Student: This site on a Myxococcota 4-hydroxybenzoyl-CoA thioesterase mixes greasy side chains, charged residues and exposed backbone. How can a 78-residue minibinder cover the grease while giving the polar groups partners? Here are the sequences.

Target: MVSLDRPIKFEDVDAANIVFFARFLNYAHEAMERFFAPLDGGYAGLILERRIGLPAVRVEADYAAPVRYGQALRIETSVVRIGRRSATLRYRMHRAHDGVLSAELRHTVVTTDLVQLVSVPMPEDVRALLGAHLELEQAPSSAGQPA

Starting binder: HDRPRWRRVVVFFLVARLRDPGGEDFYLDFDEPASADPDDEETEEEEERRLSKYLKVLREFLAKNPDLTLVELFAAPR

Predicted complex (target, then binder):
């Protein structure tokens, strides 16, 4: 699990002093960049030097509590699933001052060659980094059991 | 707790950051969402196929504009 502390900026909030919902996708992207920082060259090296992008194919979000200017989010990033060419990351965003969950996002990305514009098998270093933060299959059961 | 939970699938658009021959960056928004409809359940293969259709359109655009370079492809909400 990789964490990011993200202070809420004045520009993030609406007239009611509450973070606009769309901003949480931006926070997830920032957390993803932090998650890939251990790669040689980091996230920027992945896209600019190696030309491998991570376009999203699905985003799911649960918004549980507001967060306001003057507060901060602690964003904890883990991996839910690793496929051949895709992965799903989870971002749990808690308010730093009281620990209340503000939002949870699930972000499915596909490793994509940015020159040829086709999906590609996940590079081994990317797979290894994701694997190091993969949640256990025996995590608390959902409403249904695995088949 | 202060707000009801709502919204499970987020609608988003892919944005291409492009670089022209002069070295200036600009952004191309596509007209249709790159996300699935909120009510659709998709397999991993279906998600990749949907992305592949979008990539094909972008590839054809770049073929017609060979002096442009794709810098980054990222998601933006609407």
């Amino acid at each position: 699990m990789v964490s990011l502390d993200r202070p809420i900026k004045f520009e993030d909030v609406d007239a009611a002093n509450i973070v606009f919902f769309a901003r949480f996708l931006n926070y997830a992207h920032e957390a993803m960049e932090r998650f890939f920082a251990p790669l040689d060259g980091g996230y920027a090296g992945l896209i600019l030097e190696r030309r491998i992008g991570l376009p999203a194919v699905r985003v799911e979000a649960d918004y549980a509590a507001p967060v306001r200017y003057g507060q901060a989010l602690r964003i904890e990033t883990s991996v839910v699933r690793i496929g051949r060419r895709s992965a799903t990351l989870r971002y749990r965003m808690h308010r730093a001052h009281d620990g209340v969950l503000s939002a949870e996002l699930r972000h499915t990305v596909v490793t994509t060659d940015l020159v040829q514009l086709v999906s590609v098998p996940m590079p081994e270093d990317v797979r290894a980094l994701l694997g190091a933060h993969l949640e256990l299959e025996q995590a608390p059961s959902s409403a249904g059991q695995p088949a | 707790h202060d707000r009801p939970r709502w919204r499970r699938v987020v609608v988003f658009f892919l944005v291409a950051r492009l670089r022209d021959p002069g070295g200036e960056d600009f952004y191309l928004d596509f007209d249709e969402p790159a996300s699935a409809d909120p009510d659709d359940e998709e397999t991993e293969e279906e998600e990749e196929r949907r992305l592949s259709k979008y990539l094909k359109v972008l590839r054809e655009f770049l073929a017609k504009n060979p002096d442009l370079t794709l810098v980054e492809l990222f998601a933006a909400p609407r």

Tutor: We can weigh each step against the parent sequence, the best design so far. All structures and binding effects here come from a prediction model, not from laboratory measurement.

Student: The first step combines R7G, V11E and D40R in binder loops. R7 grazes target A61, D62 and Y63, V11 has no stable contact, and D40 brushes target R58.

Tutor: Predicted affinity is higher, and this becomes the parent sequence. G7 lies lightly against target E60, A61, D62 and R106, E11 finds no partner, and R40 still just brushes R58. Binder E44 loses its hydrogen bond to target S86. These contacts don't explain the gain, and no one substitution can take credit.

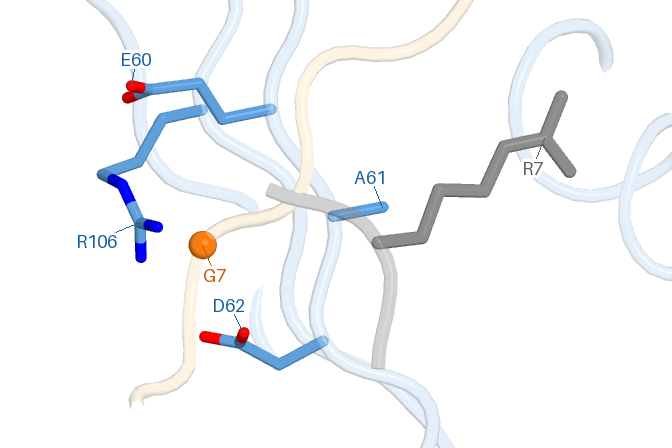
R7G near target E60, A61, D62 and R106, with the old side chain gray, the new one orange and target residues blue. In every panel, a dashed line is a polar contact in that particular model; the text goes by what most predictions agree on, which may be fewer bonds.

Student: What about V10T, A34G and E47N? Binder V10, in a loop, makes a backbone hydrogen bond with target V59 and rests on V59, E60 and A61. Loop residue A34 skims target V57, and helical E47 presses against it.

Tutor: The variant is inferior by the score. T10 keeps only E60, G34 loses touch and N47 stays on V57. Binder W6 reaches target A64 through P66, but the backbone bonds from binder positions 8 and 10 to target A61 and V59 disappear. Weaker pairing with that target strand may be the cost.

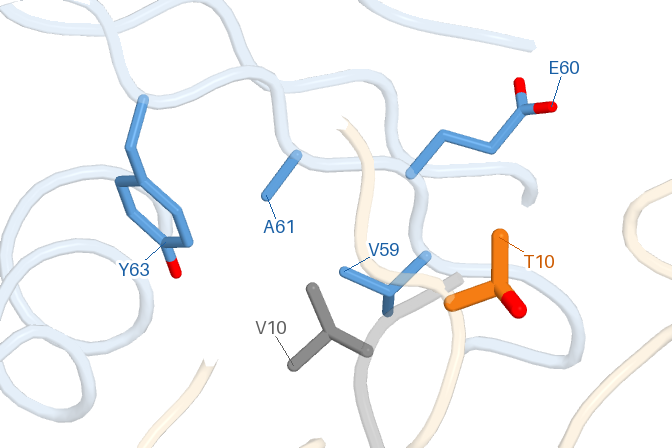
V10T beside target V59, E60, A61 and Y63.

Student: Next come R5P, V9L and V10R in that loop. Binder R5 has no lasting contact, V9 grazes target R58 through E60, and V10 holds target V59.

Tutor: Predicted affinity is lower. L9 settles on target A61 and Y63 and binder W6 on target F21, while P5 and R10 have no steady partners. Both backbone bonds to the strand vanish again, and the new packing apparently cannot compensate.

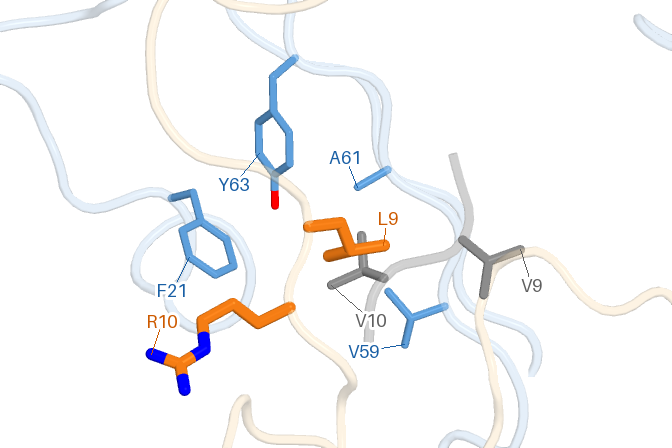
V10R and V9L with target F21, V59, A61 and Y63.

Student: And V9Y, V71E and F74M? Binder V9 skims the target strand. In the binder's third strand, V71 lightly touches target I47, L48, R51 and L114, and F74 brushes target H29.

Tutor: That is far inferior by the score, and the model cannot place the binder reliably. A charge beside greasy residues could be unfavorable, but the three effects cannot be separated.

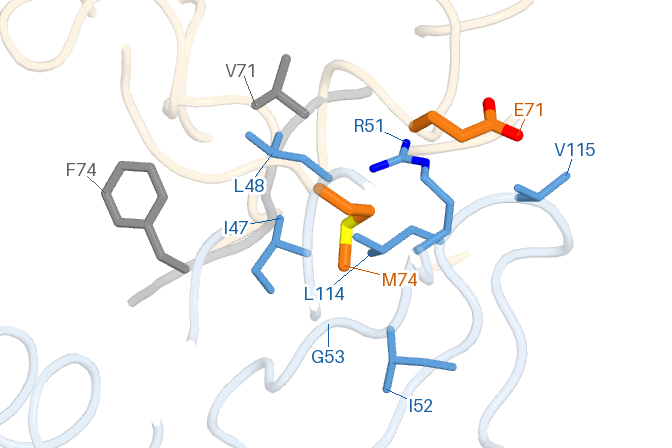
F74M and V71E, with target residues including I47, L48, R51 and L114.

Student: What does P77V do alone? This proline, in the binder's terminal loop, rests on target A22.

Tutor: It is superior by the score and joins the parent sequence. V77 covers target F21 as well as A22. Binder F74 now sits against target H29, and binder E44 regains its bond to target S86. Valine's branched hydrocarbon probably suits this nonpolar helix surface, and removing proline may let the backbone settle.

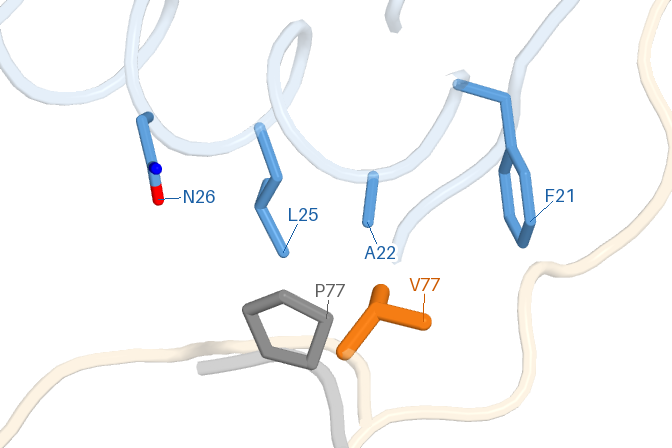
P77V beside target F21, A22, L25 and N26.

Student: Suppose V10R comes alone, replacing the valine that lies on target V59, E60 and A61.

Tutor: Predicted affinity drops. R10 hardly reaches V59, and the backbone bond there is gone. Binder R8 trades its backbone bond with target A61 for a salt bridge with target D62. At target R58, binder R40 gains a backbone bond while binder A36 loses contact. Compact valine, which favors extended backbone, seems to support the pairing better than long, charged arginine.

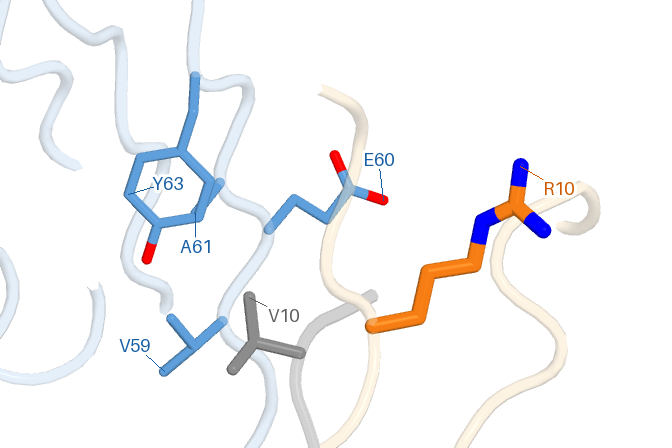
V10R with target V59, E60, A61 and Y63.

Student: What if V10R comes with E42D and A75L? Besides V10 on the target strand, that changes binder E42, an unpartnered loop residue, and A75, a strand residue grazing target L25 and A56.

Tutor: Predicted affinity is much lower. D42 forms a salt bridge with target R58, and L75 lies on target A56 and V59. However, R10 detaches, binder R8 loses its backbone bond, and binder F12 leaves target A56 and V57 for L25. The larger leucine may be displacing F12, adding to the cost of V10R.

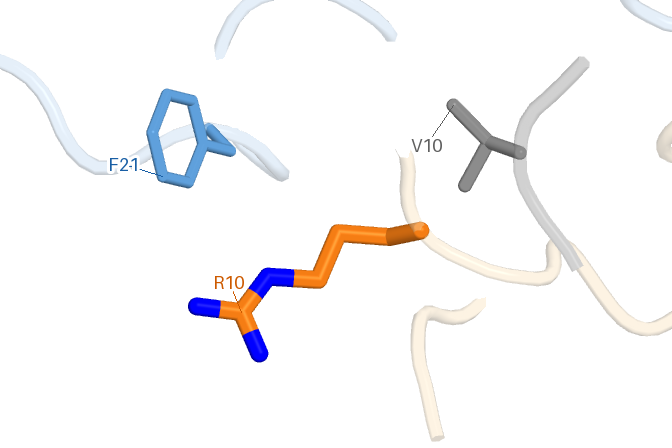
V10R shown with target F21.

Student: How about V9L, L51A and F74V? Binder V9 has only glancing contacts, helical L51 nestles against target P55, V57 and V110, and F74 leans on target H29.

Tutor: The variant is greatly inferior by the score, with no trustworthy binding arrangement. Shrinking L51 and F74 plausibly removes useful packing, although V9L could also be responsible.

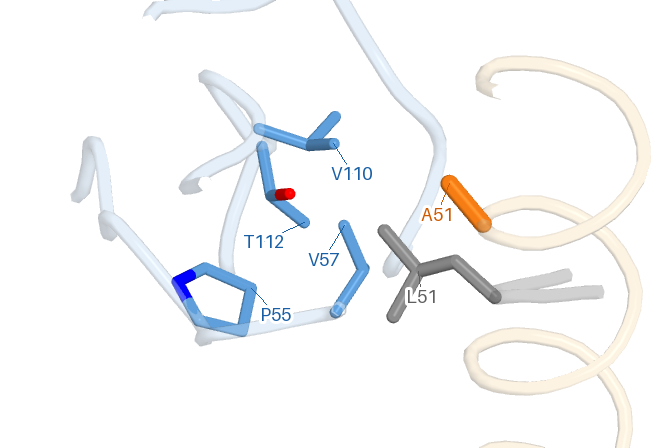
L51A among target P55, V57, V110 and T112.

Student: Then take V9L by itself, where binder valine merely skims target R58, V59 and E60.

Tutor: Predicted affinity falls sharply, again without a dependable placement. So the previous step cannot prove that L51 or F74 matters. V9's light contacts don't explain this. Leucine did allow a placement alongside R5P and V10R in an earlier parent sequence, so its effect seems to depend on context.

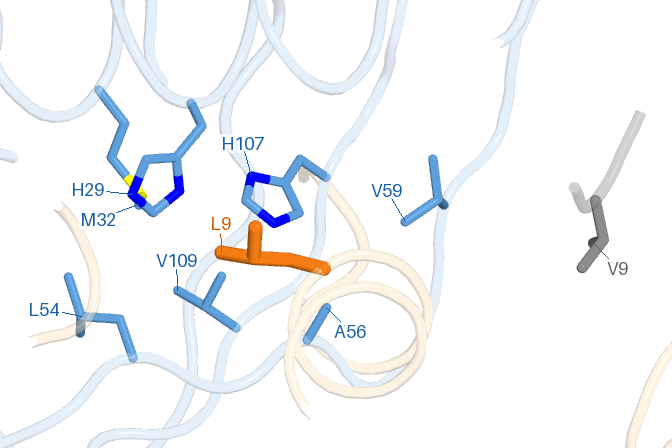
V9L with target residues including H29, M32, L54, A56 and V59.

Student: Now V10M, L62N and L70E. Binder V10 pairs with target V59, and helical L62 brushes target L117. L70, in the third strand, lies on target L114 and makes a backbone hydrogen bond to target R51.

Tutor: By the score this is far inferior, and the binder shifts position. M10 moves to target Y63, N62 still brushes L117, and E70 has no stable contact. Losing attachments in separate regions probably explains the fall.

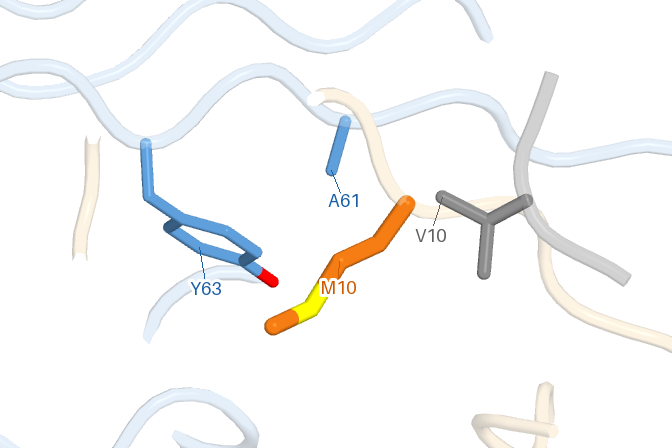
V10M near target A61 and Y63.

Student: What happens with D67G? That binder loop aspartate has no steady contact with the target.

Tutor: Predicted affinity is far lower. G67 has no partner either, yet the binder moves, losing its backbone bonds to target V59 and A61 and V10's packing on V59. The effect looks indirect: flexible glycine may loosen the loop leading into the third strand.

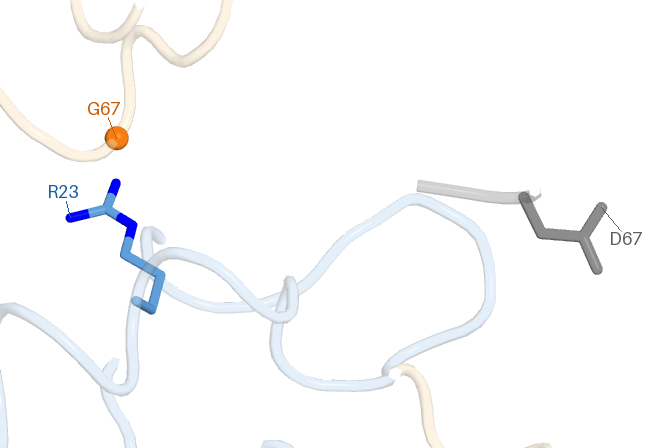
D67G shown with target R23.

Student: And L73F, where the binder's strand leucine sits on target P55?

Tutor: It proves much inferior by the score, and no convincing placement emerges. Both side chains are hydrophobic, so shape is the likely issue: a rigid ring may not fit where leucine does.

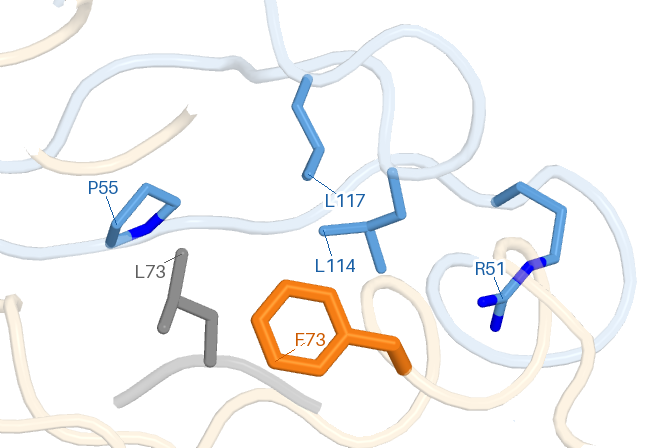
L73F among target R51, P55, L114 and L117.

Student: Consider R3K, L62I and E72R. Binder R3 is an unpartnered loop residue, and L62 grazes target L117. Strand residue E72 hydrogen-bonds to target H29 and Y43 and rests on Y43 and I47, but lies near negatively charged target E33.

Tutor: Predicted affinity drops steeply. K3 and I62 behave much like their predecessors, while R72 keeps only the H29 bond. Binder P38 and V77 gain contacts, but A36, E44 and F74 lose some. Glutamate's fit against Y43 and I47 may outweigh any repulsion from E33, though E72R is not isolated here.

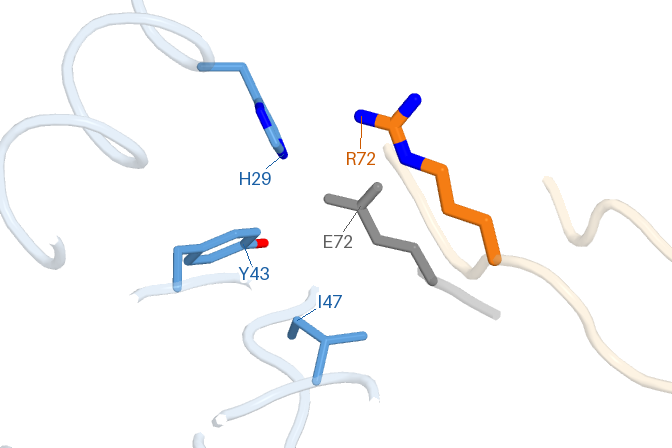
E72R beside target H29, Y43 and I47.

Student: What of A76Y? This alanine in the binder's third strand just touches target L25.

Tutor: The result is far inferior by the score. Y76 makes no more of L25 than alanine does, and the binder shifts, giving up its backbone bonds to target V59 and A61. The bulky ring may disturb how the binder sits.

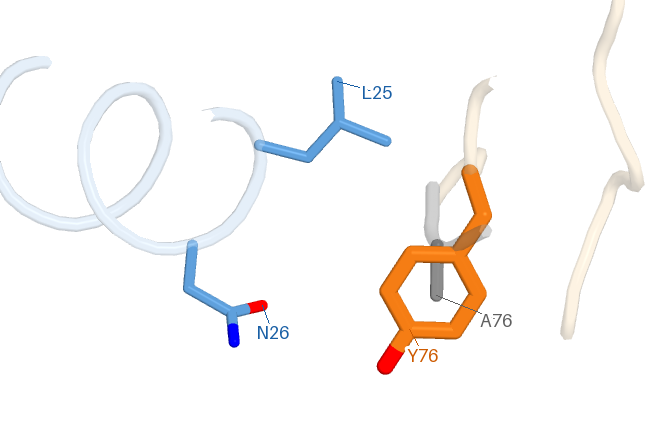
A76Y near target L25 and N26.

Student: Next are V9W, E48A and L70E. Binder V9 skims the target strand, helical E48 lies against target R85 and S119, and L70 contacts target R51 and L114.

Tutor: Predicted affinity is much lower, with the binder displaced. W9 only grazes target V59, binder V10 stops packing there, and A48 loses contact. E70 keeps the backbone bond and adds a salt bridge to R51, but leaves L114. The charge pair apparently cannot offset the combined losses.

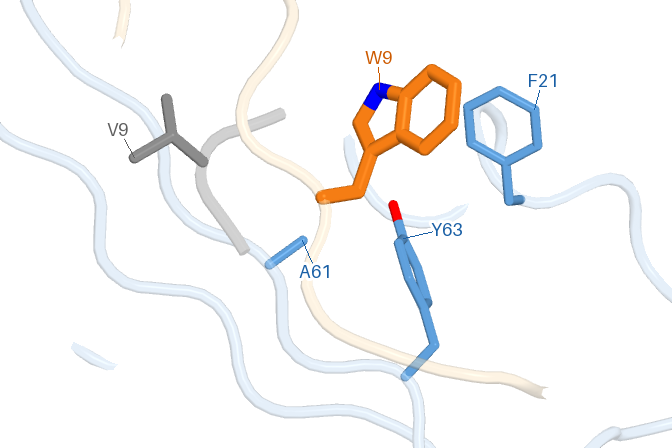
V9W with target F21, A61 and Y63.

Student: How do V10F, P38Q and F74L fare? Binder V10 pairs with target V59, loop residue P38 brushes target R58, and F74 rests on target H29.

Tutor: They are greatly inferior by the score. F10 touches V59 without the backbone bond, Q38 still brushes R58, and L74 loses H29. Binder E72 also loses its H29 bond and Y43 packing, and binder V77 leaves target A22. Staying hydrophobic seems insufficient to preserve the fit.

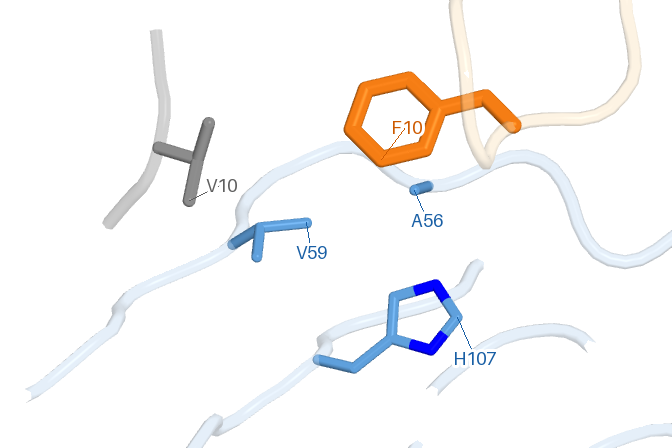
V10F near target A56, V59 and H107.

Student: And R3P, D37S and K56A? Binder R3 and helical K56 have no lasting target contacts, while loop residue D37 grazes target R58.

Tutor: Predicted affinity falls a long way, and the binder's position becomes uncertain. Such sparse contacts offer no explanation, though the binder's own conformation might be affected.

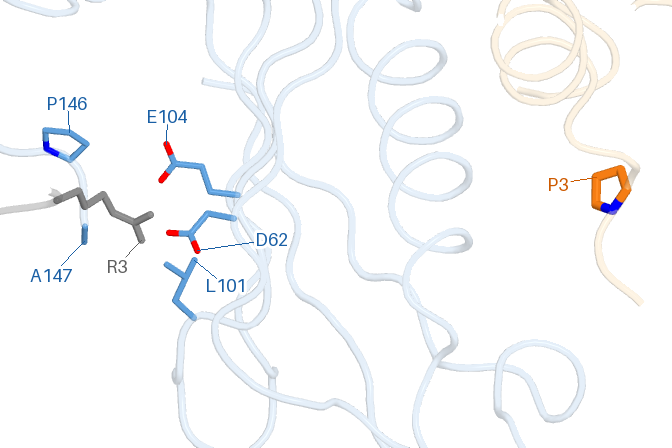
R3P with target residues including D62, L101 and E104.

Student: What about R3L, L14Y and E44V? Binder R3 is free, and L14, in the first strand, skims target P55 and A56. Helical E44 lies on target G83 and hydrogen-bonds to target S86 and the backbone of R84 and R85.

Tutor: The score marks this as far inferior. L3 reaches target P66, Y14 bonds to the backbone of target A56, and binder E47 forms a salt bridge with target R58. But V44 only brushes target R81. Valine's side chain cannot accept hydrogen bonds, so losing that network is a likely contributor.

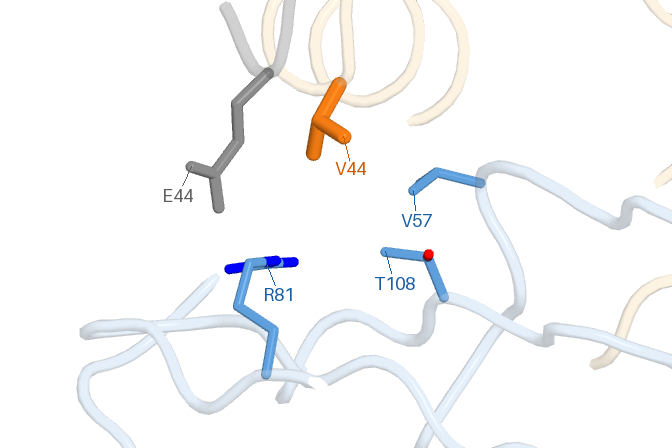
E44V near target V57, R81 and T108.

Student: And L14K alone, replacing that lightly touching leucine near target P55 and A56?

Tutor: Predicted affinity is far lower, with no reliable placement. A charge may be poorly tolerated beside these nonpolar residues, or leucine may help support the binder's fold.

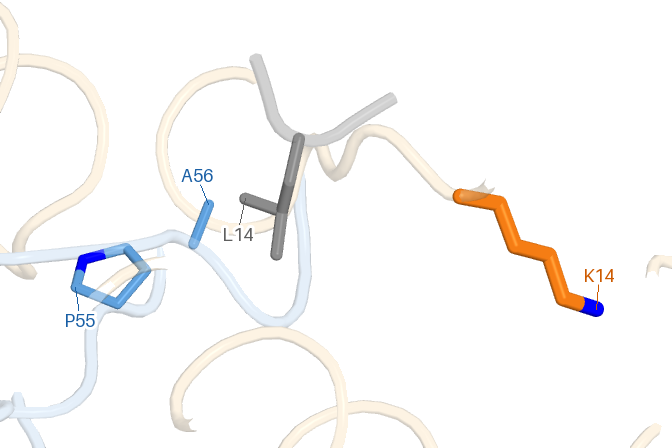
L14K beside target P55 and A56.

Student: Which design is best overall?

Tutor: The one carrying R7G, V11E, D40R and P77V. Its predicted affinity is far higher than the starting binder's, and its interface is modelled with confidence.

Final binder: HDRPRWGRVVEFFLVARLRDPGGEDFYLDFDEPASADPDREETEEEEERRLSKYLKVLREFLAKNPDLTLVELFAAVR

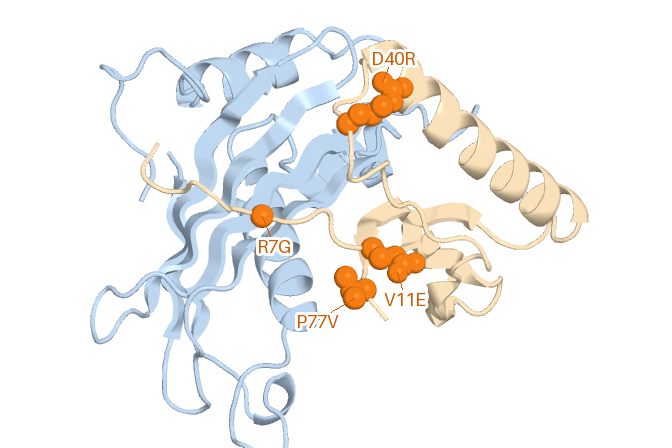
The final complex, with the target pale blue, the binder pale orange and side chains that differ from the start as orange spheres.

Student: So what does this target want from a binder?

Tutor: The predictions favor backbone pairing from binder R8 and V10 to target A61 and V59, with compact valine at 10 and aromatic F12 covering target A56 through V59. They favor valine over proline at binder position 77, against target F21 and A22, and leucine over phenylalanine at 73, on target P55.

Other contacts are less directly tested. Binder leucines 51, 55, 58 and 70 cover the surface formed by target P55, V57, V110, L114, L117 and V118, while binder F74 rests on target H29. Binder E44 supplies hydrogen-bond acceptors for target R84 through S86, and binder E72 does so for target H29 and Y43. Binder R50 and R59 bond to the backbone of target V57 and L117.

The predictions argue against added bulk at binder positions 9, 73 and 76, lysine at 14 and glycine at 67, even where the original residue scarcely meets the target. They also favor keeping the backbone pairing and close packing over trading them for a new salt bridge.